# Design review: a minibinder against Fructilactobacillus chorismate mutase

Target, chorismate mutase from Fructilactobacillus: MTPLEQQRQRINQLDEQLIPLLEERLTVATEIATAKARQHQPIYDSRREAVVYEHIQKQAEQQQLVPYLTEIYAAIMQATKKIEEDEQEDQHA

Starting minibinder, 63 residues: QSPLEISKDVAREARTEEEAVRLFKREITKYFKENGVTDPEERELFYRVNLQIALDFLRPKNQ

In silico complex, binder last:
Amino acid sequence: MTPLEQQRQRINQLDEQLIPLLEERLTVATEIATAKARQHQPIYDSRREAVVYEHIQKQAEQQQLVPYLTEIYAAIMQATKKIEEDEQEDQHA
Amino acid sequence: QSPLEISKDVAREARTEEEAVRLFKREITKYFKENGVTDPEERELFYRVNLQIALDFLRPKNQ
């Protein structure tokens, strides 16, 4: 196996771990948004997003990656908002 | 218009960290007024987190 093939296999293995984690995170985050809607709280919460960004700033061992991780988590949270918006459109009696 | 967008805009416009701090304070204060953010702890959170994001982005990224 070439070094490039080894590097690609490492990425594939990481993605095998990331995909189910992201699915679970999306599920949990949309359950939180649904609970907030039932309590008449705003679904979108910039305060909560800032807490996530702070967690990245504190947890990342490679601080130069923090801006990139911030972009990734912003995309994850944006996807959560889209899921909840789609569910609200479907929640009719 | 979000705090993250404010962070990115400040980083693109500011030429120094001092200018970034000044610009961020101006823009995040507008955000607080427009969105009814009055809780001091919430305001401090945005200052602590989103200003740091702006300072982190201030170094030009050569993608």

The site was a helical surface of the target, with one stretch running from S46 through R47, A50, Y53 and E54 to Q57, and another around P67 and E71. In the starting model, binder helix 3 lay across both, making contacts from E42 to F57. Binder helix 1 added P3, L4 and K8, and helix 2 added Y31.

All structures and outcomes described here came from computation, and none was measured in an experiment. Each mutant was compared with the baseline, meaning the best design up to that point. Substitutions always refer to the binder.

## 1. Y31S+R48H+K61I

Y31S+R48H+K61I came out behind the starting design in the prediction. Binder Y31 had hydrogen-bonded to target S46, and binder R48 had formed a salt bridge with target E54, while binder K61 had no stable partner. The mutant could not be placed reliably on the target. Serine is much shorter than tyrosine and histidine is mostly uncharged, so both polar links may have suffered.

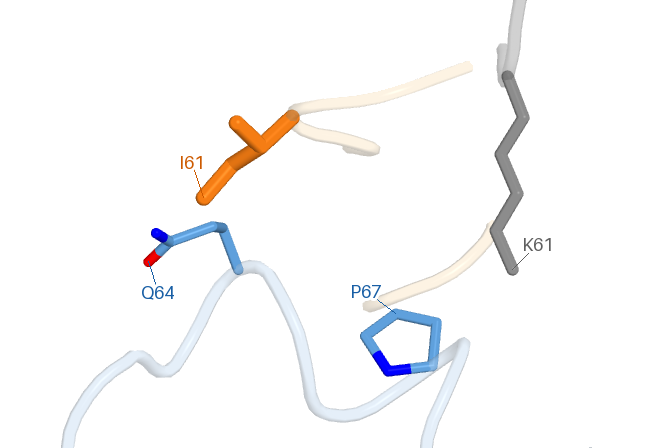
K61I near target Q64 and P67, overlaid on the baseline pose, with the old side chain gray, the new one orange and target residues blue. In every panel, a dashed line is a polar contact in that particular model; the text goes by what most predictions agree on, which may be fewer bonds.

## 2. L4A+L45I

The prediction put L4A+L45I far behind the baseline. Binder L4, in helix 1, had rested against target Y53, and binder L45, in helix 3, against target A50. No dependable pose emerged for the mutant. Alanine removes most of a leucine's nonpolar surface, and isoleucine moves the branch closer to the backbone, so either change could have spoiled the fit.

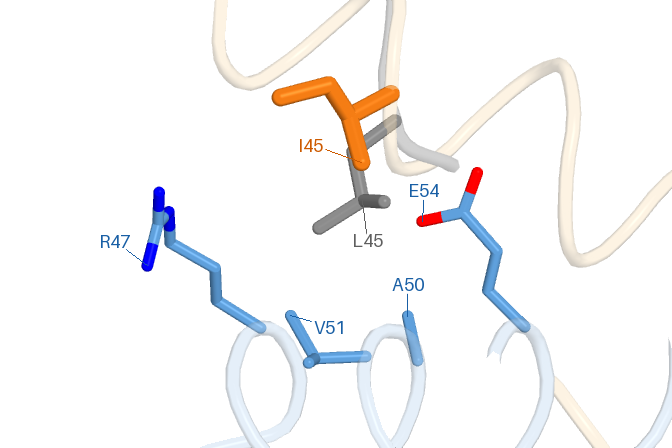
L45I overlaid on the baseline pose, beside target R47, A50, V51 and E54.

## 3. E42N+V49Q

E42N+V49Q fell far behind in the prediction. Binder E42 had lain against target R47. Binder V49 had sat in the middle of the interface among target A50, Y53 and E54, with a backbone hydrogen bond to target Q57. The mutant's position was uncertain, but a longer, polar glutamine plausibly fitted poorly in a space that had suited a compact nonpolar side chain.

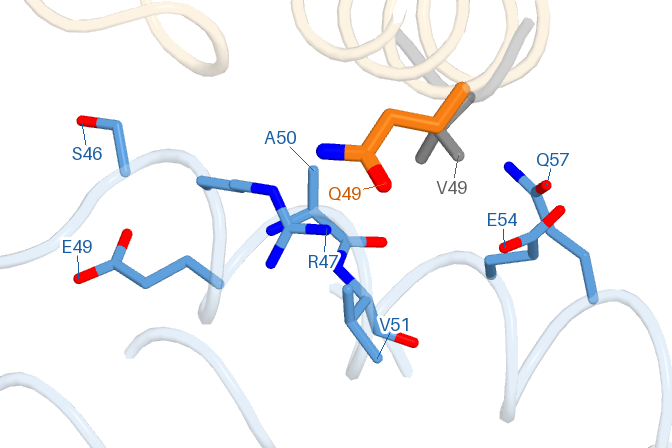
V49Q overlaid on the baseline pose, with target residues including A50, E54 and Q57.

## 4. E42N+R48E

With E42N+R48E, the design came out far behind, and the model offered no trustworthy pose. Binder R48 had paired with target E54, so glutamate there would have set one negative charge near another. Asparagine at binder position 42 also removed a negative charge beside target R47. A poorer charge match was a likely explanation, though the share of each substitution was unknown.

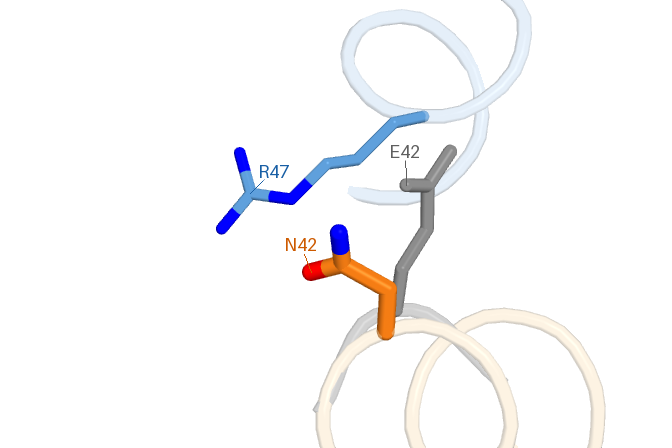
E42N overlaid on the baseline pose, next to target R47.

## 5. L45N+R48W

L45N+R48W also finished far behind in the prediction, leaving the starting design as the baseline. Binder L45 had covered target A50, and binder R48 had bridged to target E54. The new contacts could not be assigned. Asparagine is a poor partner for an alanine methyl group and tryptophan cannot form a salt bridge, so both interactions may have been lost.

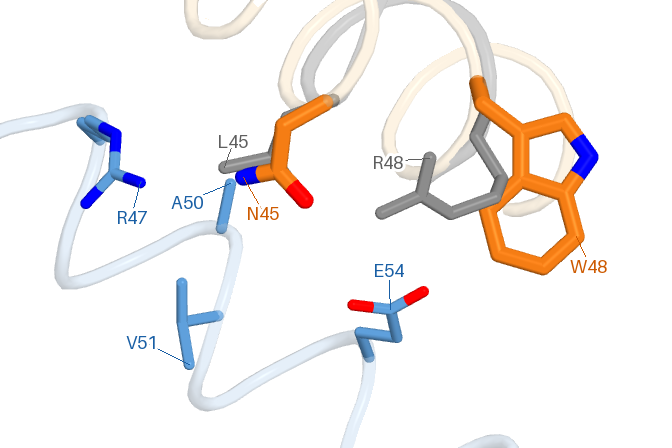
L45N and R48W overlaid on the baseline pose, facing target R47, A50, V51 and E54.

## 6. L4I+R43K+F46L

L4I+R43K+F46L came out about level with the baseline and was not kept. Isoleucine at binder position 4 preserved the contact with target Y53, and position 43 had no consistent partner as either arginine or lysine. Binder F46 had spanned target S46, R47 and A50, whereas leucine reached only S46. In this combination, the smaller footprint carried no evident cost.

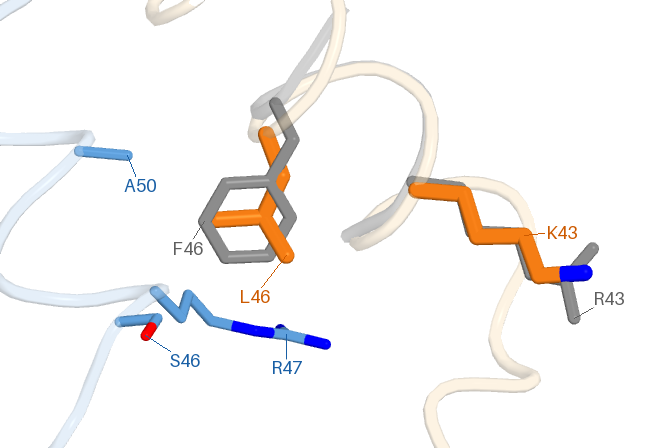
F46L and R43K, shown with target S46, R47 and A50.

## 7. F46L+N50Y

F46L+N50Y came out ahead in the prediction and became the baseline. Binder N50 had only grazed target A50, but tyrosine packed against both A50 and Y53 of the target. Binder L46 again touched only target S46, and binder L4 lost its packing on target Y53. The added aromatic surface probably outweighed those losses, although N50Y was never tested alone.

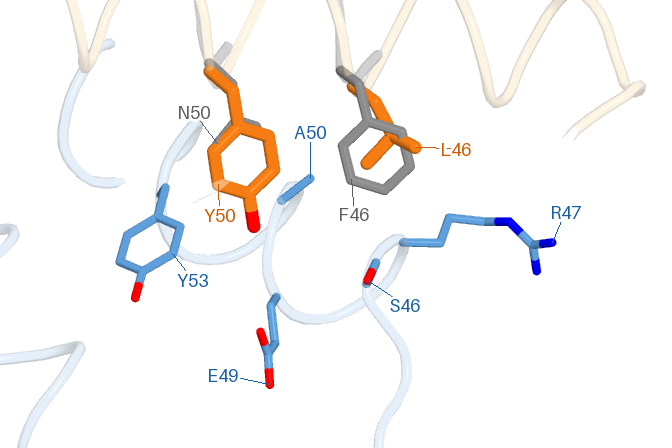
F46L and N50Y, shown with target S46, R47, E49, A50 and Y53.

## 8. L46P+F57L

The prediction placed L46P+F57L behind the new baseline. Proline shifted the contact of binder position 46 from target S46 to A50. Binder F57 had lain against target P67 and E71, while leucine merely brushed P67. Binder D56 also lost target P67, and binder L45 gained target V51 and E54. This pattern suggested that helix 3 had shifted, perhaps because proline distorted it or because leucine supported its far end less well.

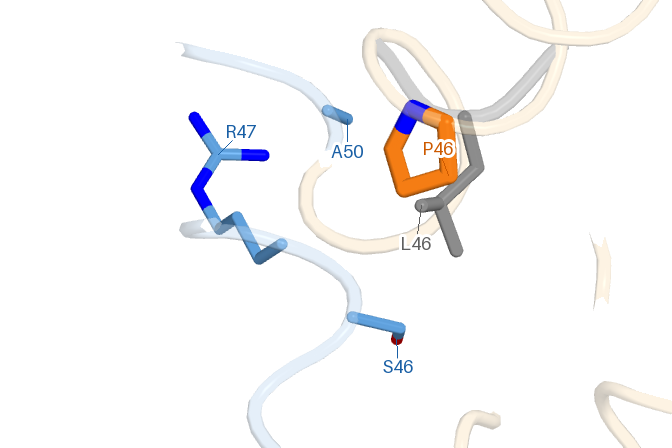
L46P beside target S46, R47 and A50.

## 9. E42Y+Y50R

E42Y+Y50R ended far behind in the prediction. In the baseline, binder E42 had packed against target R47 and formed a salt bridge with it, and binder Y50 had covered target A50 and Y53. The mutant had no well-defined placement. It gave up an acid and introduced a base near target R47, and it removed the ring at position 50, any of which could have contributed.

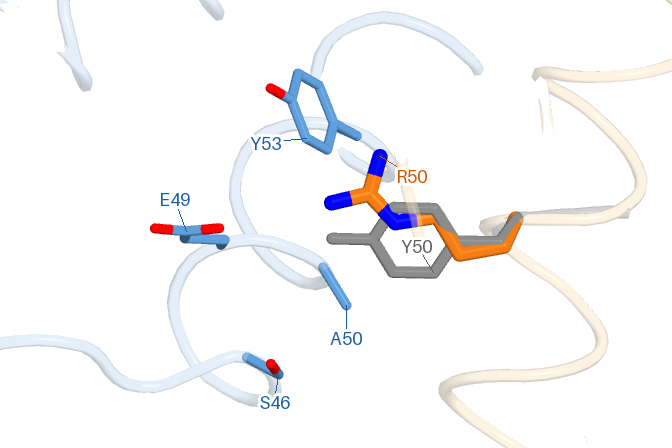
Y50R overlaid on the baseline pose, near target S46, E49, A50 and Y53.

## 10. P3L+Y50R+F57L

P3L+Y50R+F57L likewise came out far behind, without a reliable pose. Binder P3 had made only glancing contact with target S46. The larger losses were probably the two binder rings, Y50 on target A50 and Y53, and F57 on target P67 and E71. Y50R and F57L had each appeared in an earlier mutant that fell behind, but always with another substitution.

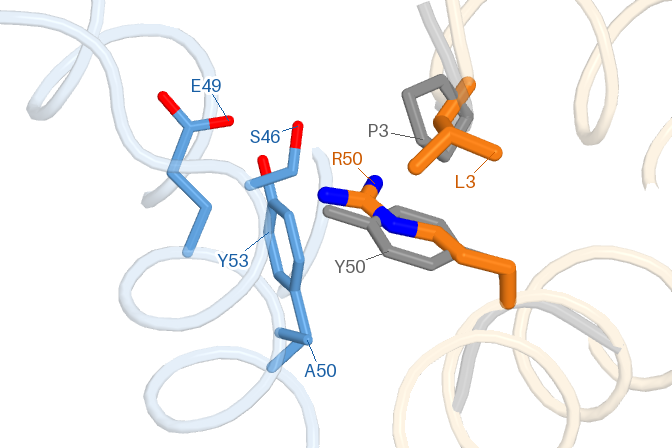
Y50R and P3L overlaid on the baseline pose, with target S46, E49, A50 and Y53.

## 11. V49L+F57W

V49L+F57W left the design far behind in the prediction. Binder V49 had fitted among target A50, Y53 and E54, and binder F57 against target P67 and E71. The mutant's pose was too uncertain to read contacts from. Both substitutions kept the general chemistry while adding bulk, which suggested that at least one of these positions had little room to spare.

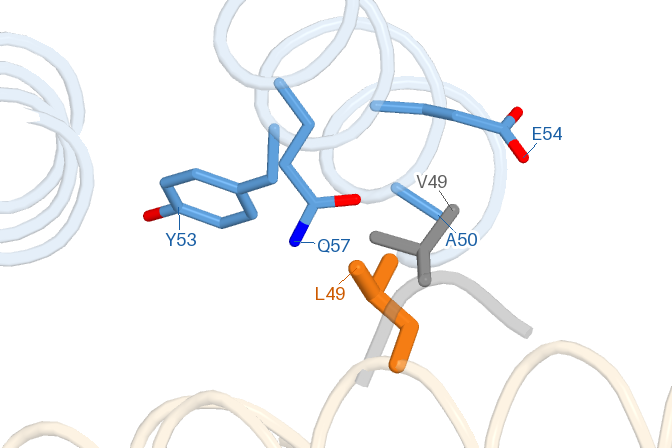
V49L, shown with target A50, Y53, E54 and Q57.

## 12. F32W+P60L

F32W+P60L came out far ahead in the prediction, and both substitutions were carried forward. Binder P60 had made no lasting contact, whereas leucine packed against target P67 and Y68, extending the interface along helix 3. Removing proline may also have steadied the end of that helix. Binder position 32, in helix 2, had no regular target contact before or after. The contacts therefore pointed to P60L, but an effect of W32 on the binder's own fold could not be excluded.

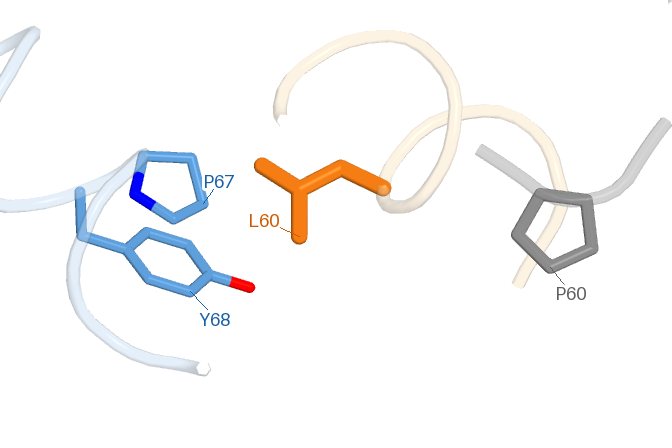
P60L beside target P67 and Y68, with the earlier binder overlaid on the mutant's pose.

## 13. D39E+Q52L

D39E+Q52L finished roughly even with the baseline and was not adopted. Binder D39, in a loop, had formed a salt bridge with target R47 that the longer glutamate did not maintain. Binder position 52 leaned on target Q57 as either glutamine or leucine. The loop salt bridge thus seemed dispensable, unless the leucine made up for its loss.

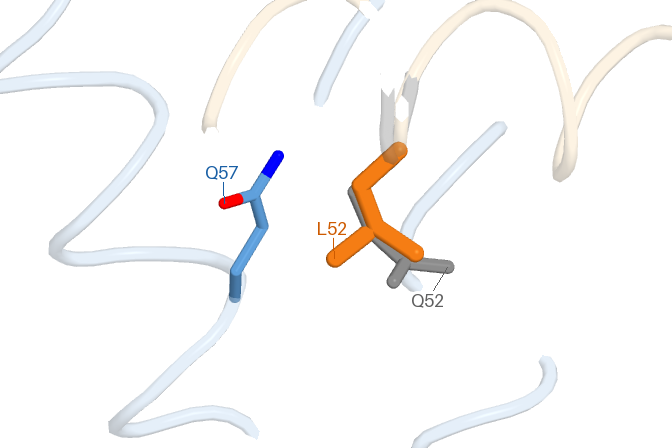
Q52L next to target Q57.

## 14. P3L+L23I+L46F

The prediction put P3L+L23I+L46F ahead, and it became the baseline. Binder L46 had been only skimming target S46 and A50, and the restored phenylalanine covered target S46, R47 and A50. Binder positions 3 and 23 had no stable target contact in either form. The ring was the most visible explanation, but leucine had been tolerated in mutant 6, so the gain may have depended on the surrounding sequence or on the other two substitutions.

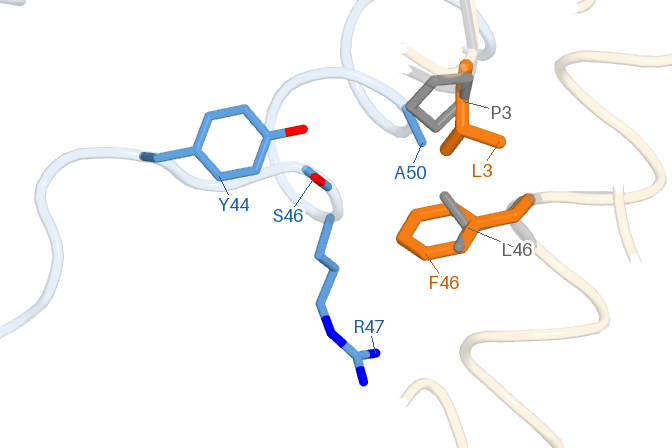
L46F and P3L, shown with target Y44, S46, R47 and A50.

## 15. F46H+L60P

F46H+L60P dropped far behind in the prediction. The smaller, more polar histidine kept only a faint contact with target S46, where binder F46 had also covered R47 and A50. Proline at binder position 60 gave up the packing on target P67 and Y68. Helix 3 thus lost contact at both ends of the site, consistent with a need for sizeable nonpolar side chains there.

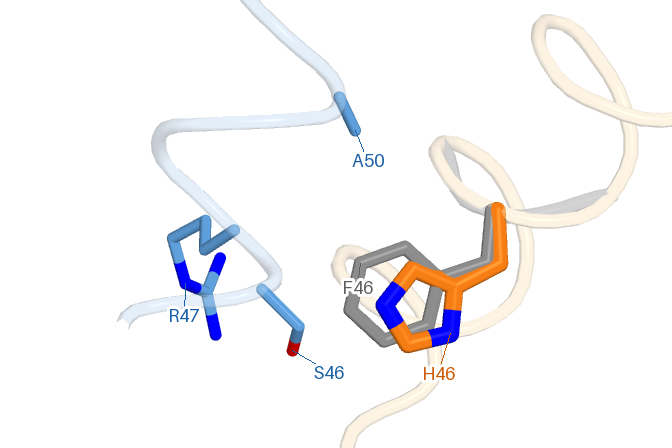
F46H beside target S46, R47 and A50.

## 16. K8H+Q52L

K8H+Q52L came out about level, so the baseline stood. The salt bridge from binder K8 to target E71 became a hydrogen bond from histidine, suggesting that a neutral polar partner could serve. Leucine at binder position 52 again kept the contact with target Q57. As in mutant 13, that contact did not appear to need the binder's amide group.

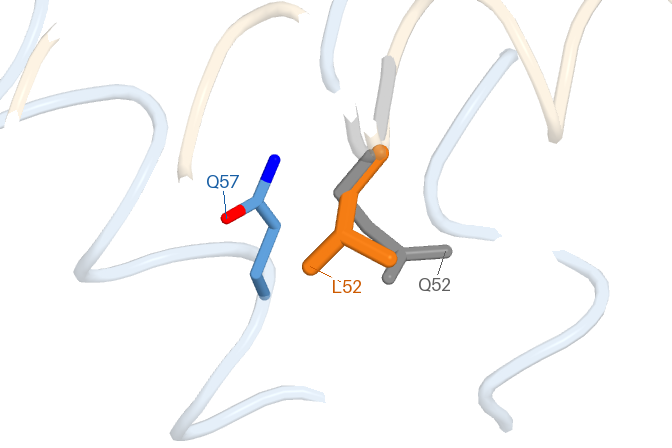
Q52L, shown with target Q57.

## 17. L4A+K8R

With L4A+K8R, the design came out behind in the prediction. Arginine at binder position 8 retained the salt bridge to target E71. Binder L4 had lightly touched target Y53, T70 and A74, and alanine lost those contacts. Such small changes did not fully explain the result. L4A had also been part of mutant 2, however, so the leucine may have filled useful space or helped position helix 1.

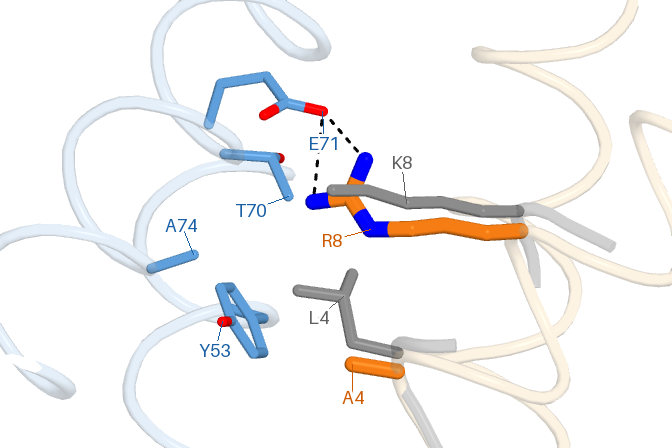
K8R and L4A, shown with target Y53, T70, E71 and A74.

## 18. L45K+F57Y

L45K+F57Y came out far behind in the prediction. Lysine at binder position 45 kept the contact with target A50, reached V51 and formed a salt bridge with E54. Tyrosine at binder position 57 kept target P67 and E71 and added a hydrogen bond to E71. These added contacts did not account for the outcome. One possibility was that partly burying the new polar groups cost more than their interactions returned.

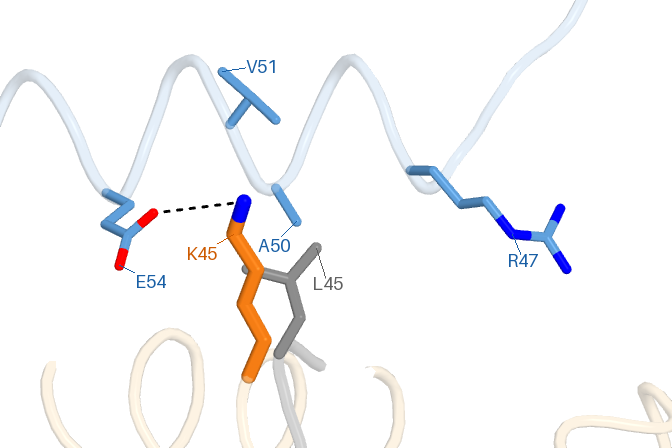
L45K among target R47, A50, V51 and E54.

## The best design

Mutant 14 was the best design overall and came out far ahead of the start in the prediction. It carried P3L+L23I+F32W+N50Y+P60L, with position 46 back at its original phenylalanine, and its interface was modelled with confidence.

Final sequence: QSLLEISKDVAREARTEEEAVRIFKREITKYWKENGVTDPEERELFYRVYLQIALDFLRLKNQ

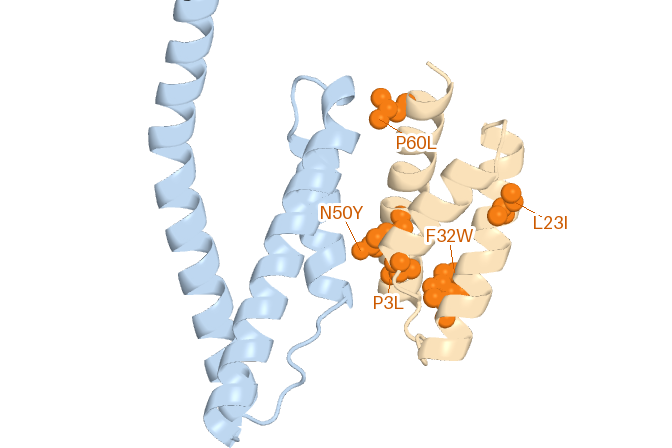
The whole final complex, with the target pale blue, the binder pale orange and the side chains that differ from the start as orange spheres.

## What this target wants from a binder

The predictions favored a long, mostly nonpolar face on binder helix 3. Along it, binder F46 covered target S46, R47 and A50, binder Y50 lay on target A50 and Y53, and binder L60 reached target P67 and Y68. The favored designs also kept leucine at 45 against target A50, a compact valine at 49 against target Y53 and E54, and phenylalanine at 57 against target P67 and E71. Binder I53 and D56 completed this face but were never varied.

Around that face, the predictions favored binder R48 opposite target E54, a positive or hydrogen-bonding side chain at position 8 for target E71, and leucine or isoleucine at position 4. Position 52 accepted glutamine or leucine.

They disfavored proline at binder positions 46 and 60, histidine at 46, larger side chains at 49, arginine at 50, alanine at 4, and every replacement tried at 42, 45, 48 and 57, even some that added polar contacts. Because every mutant combined substitutions, these preferences for single positions remained inferences.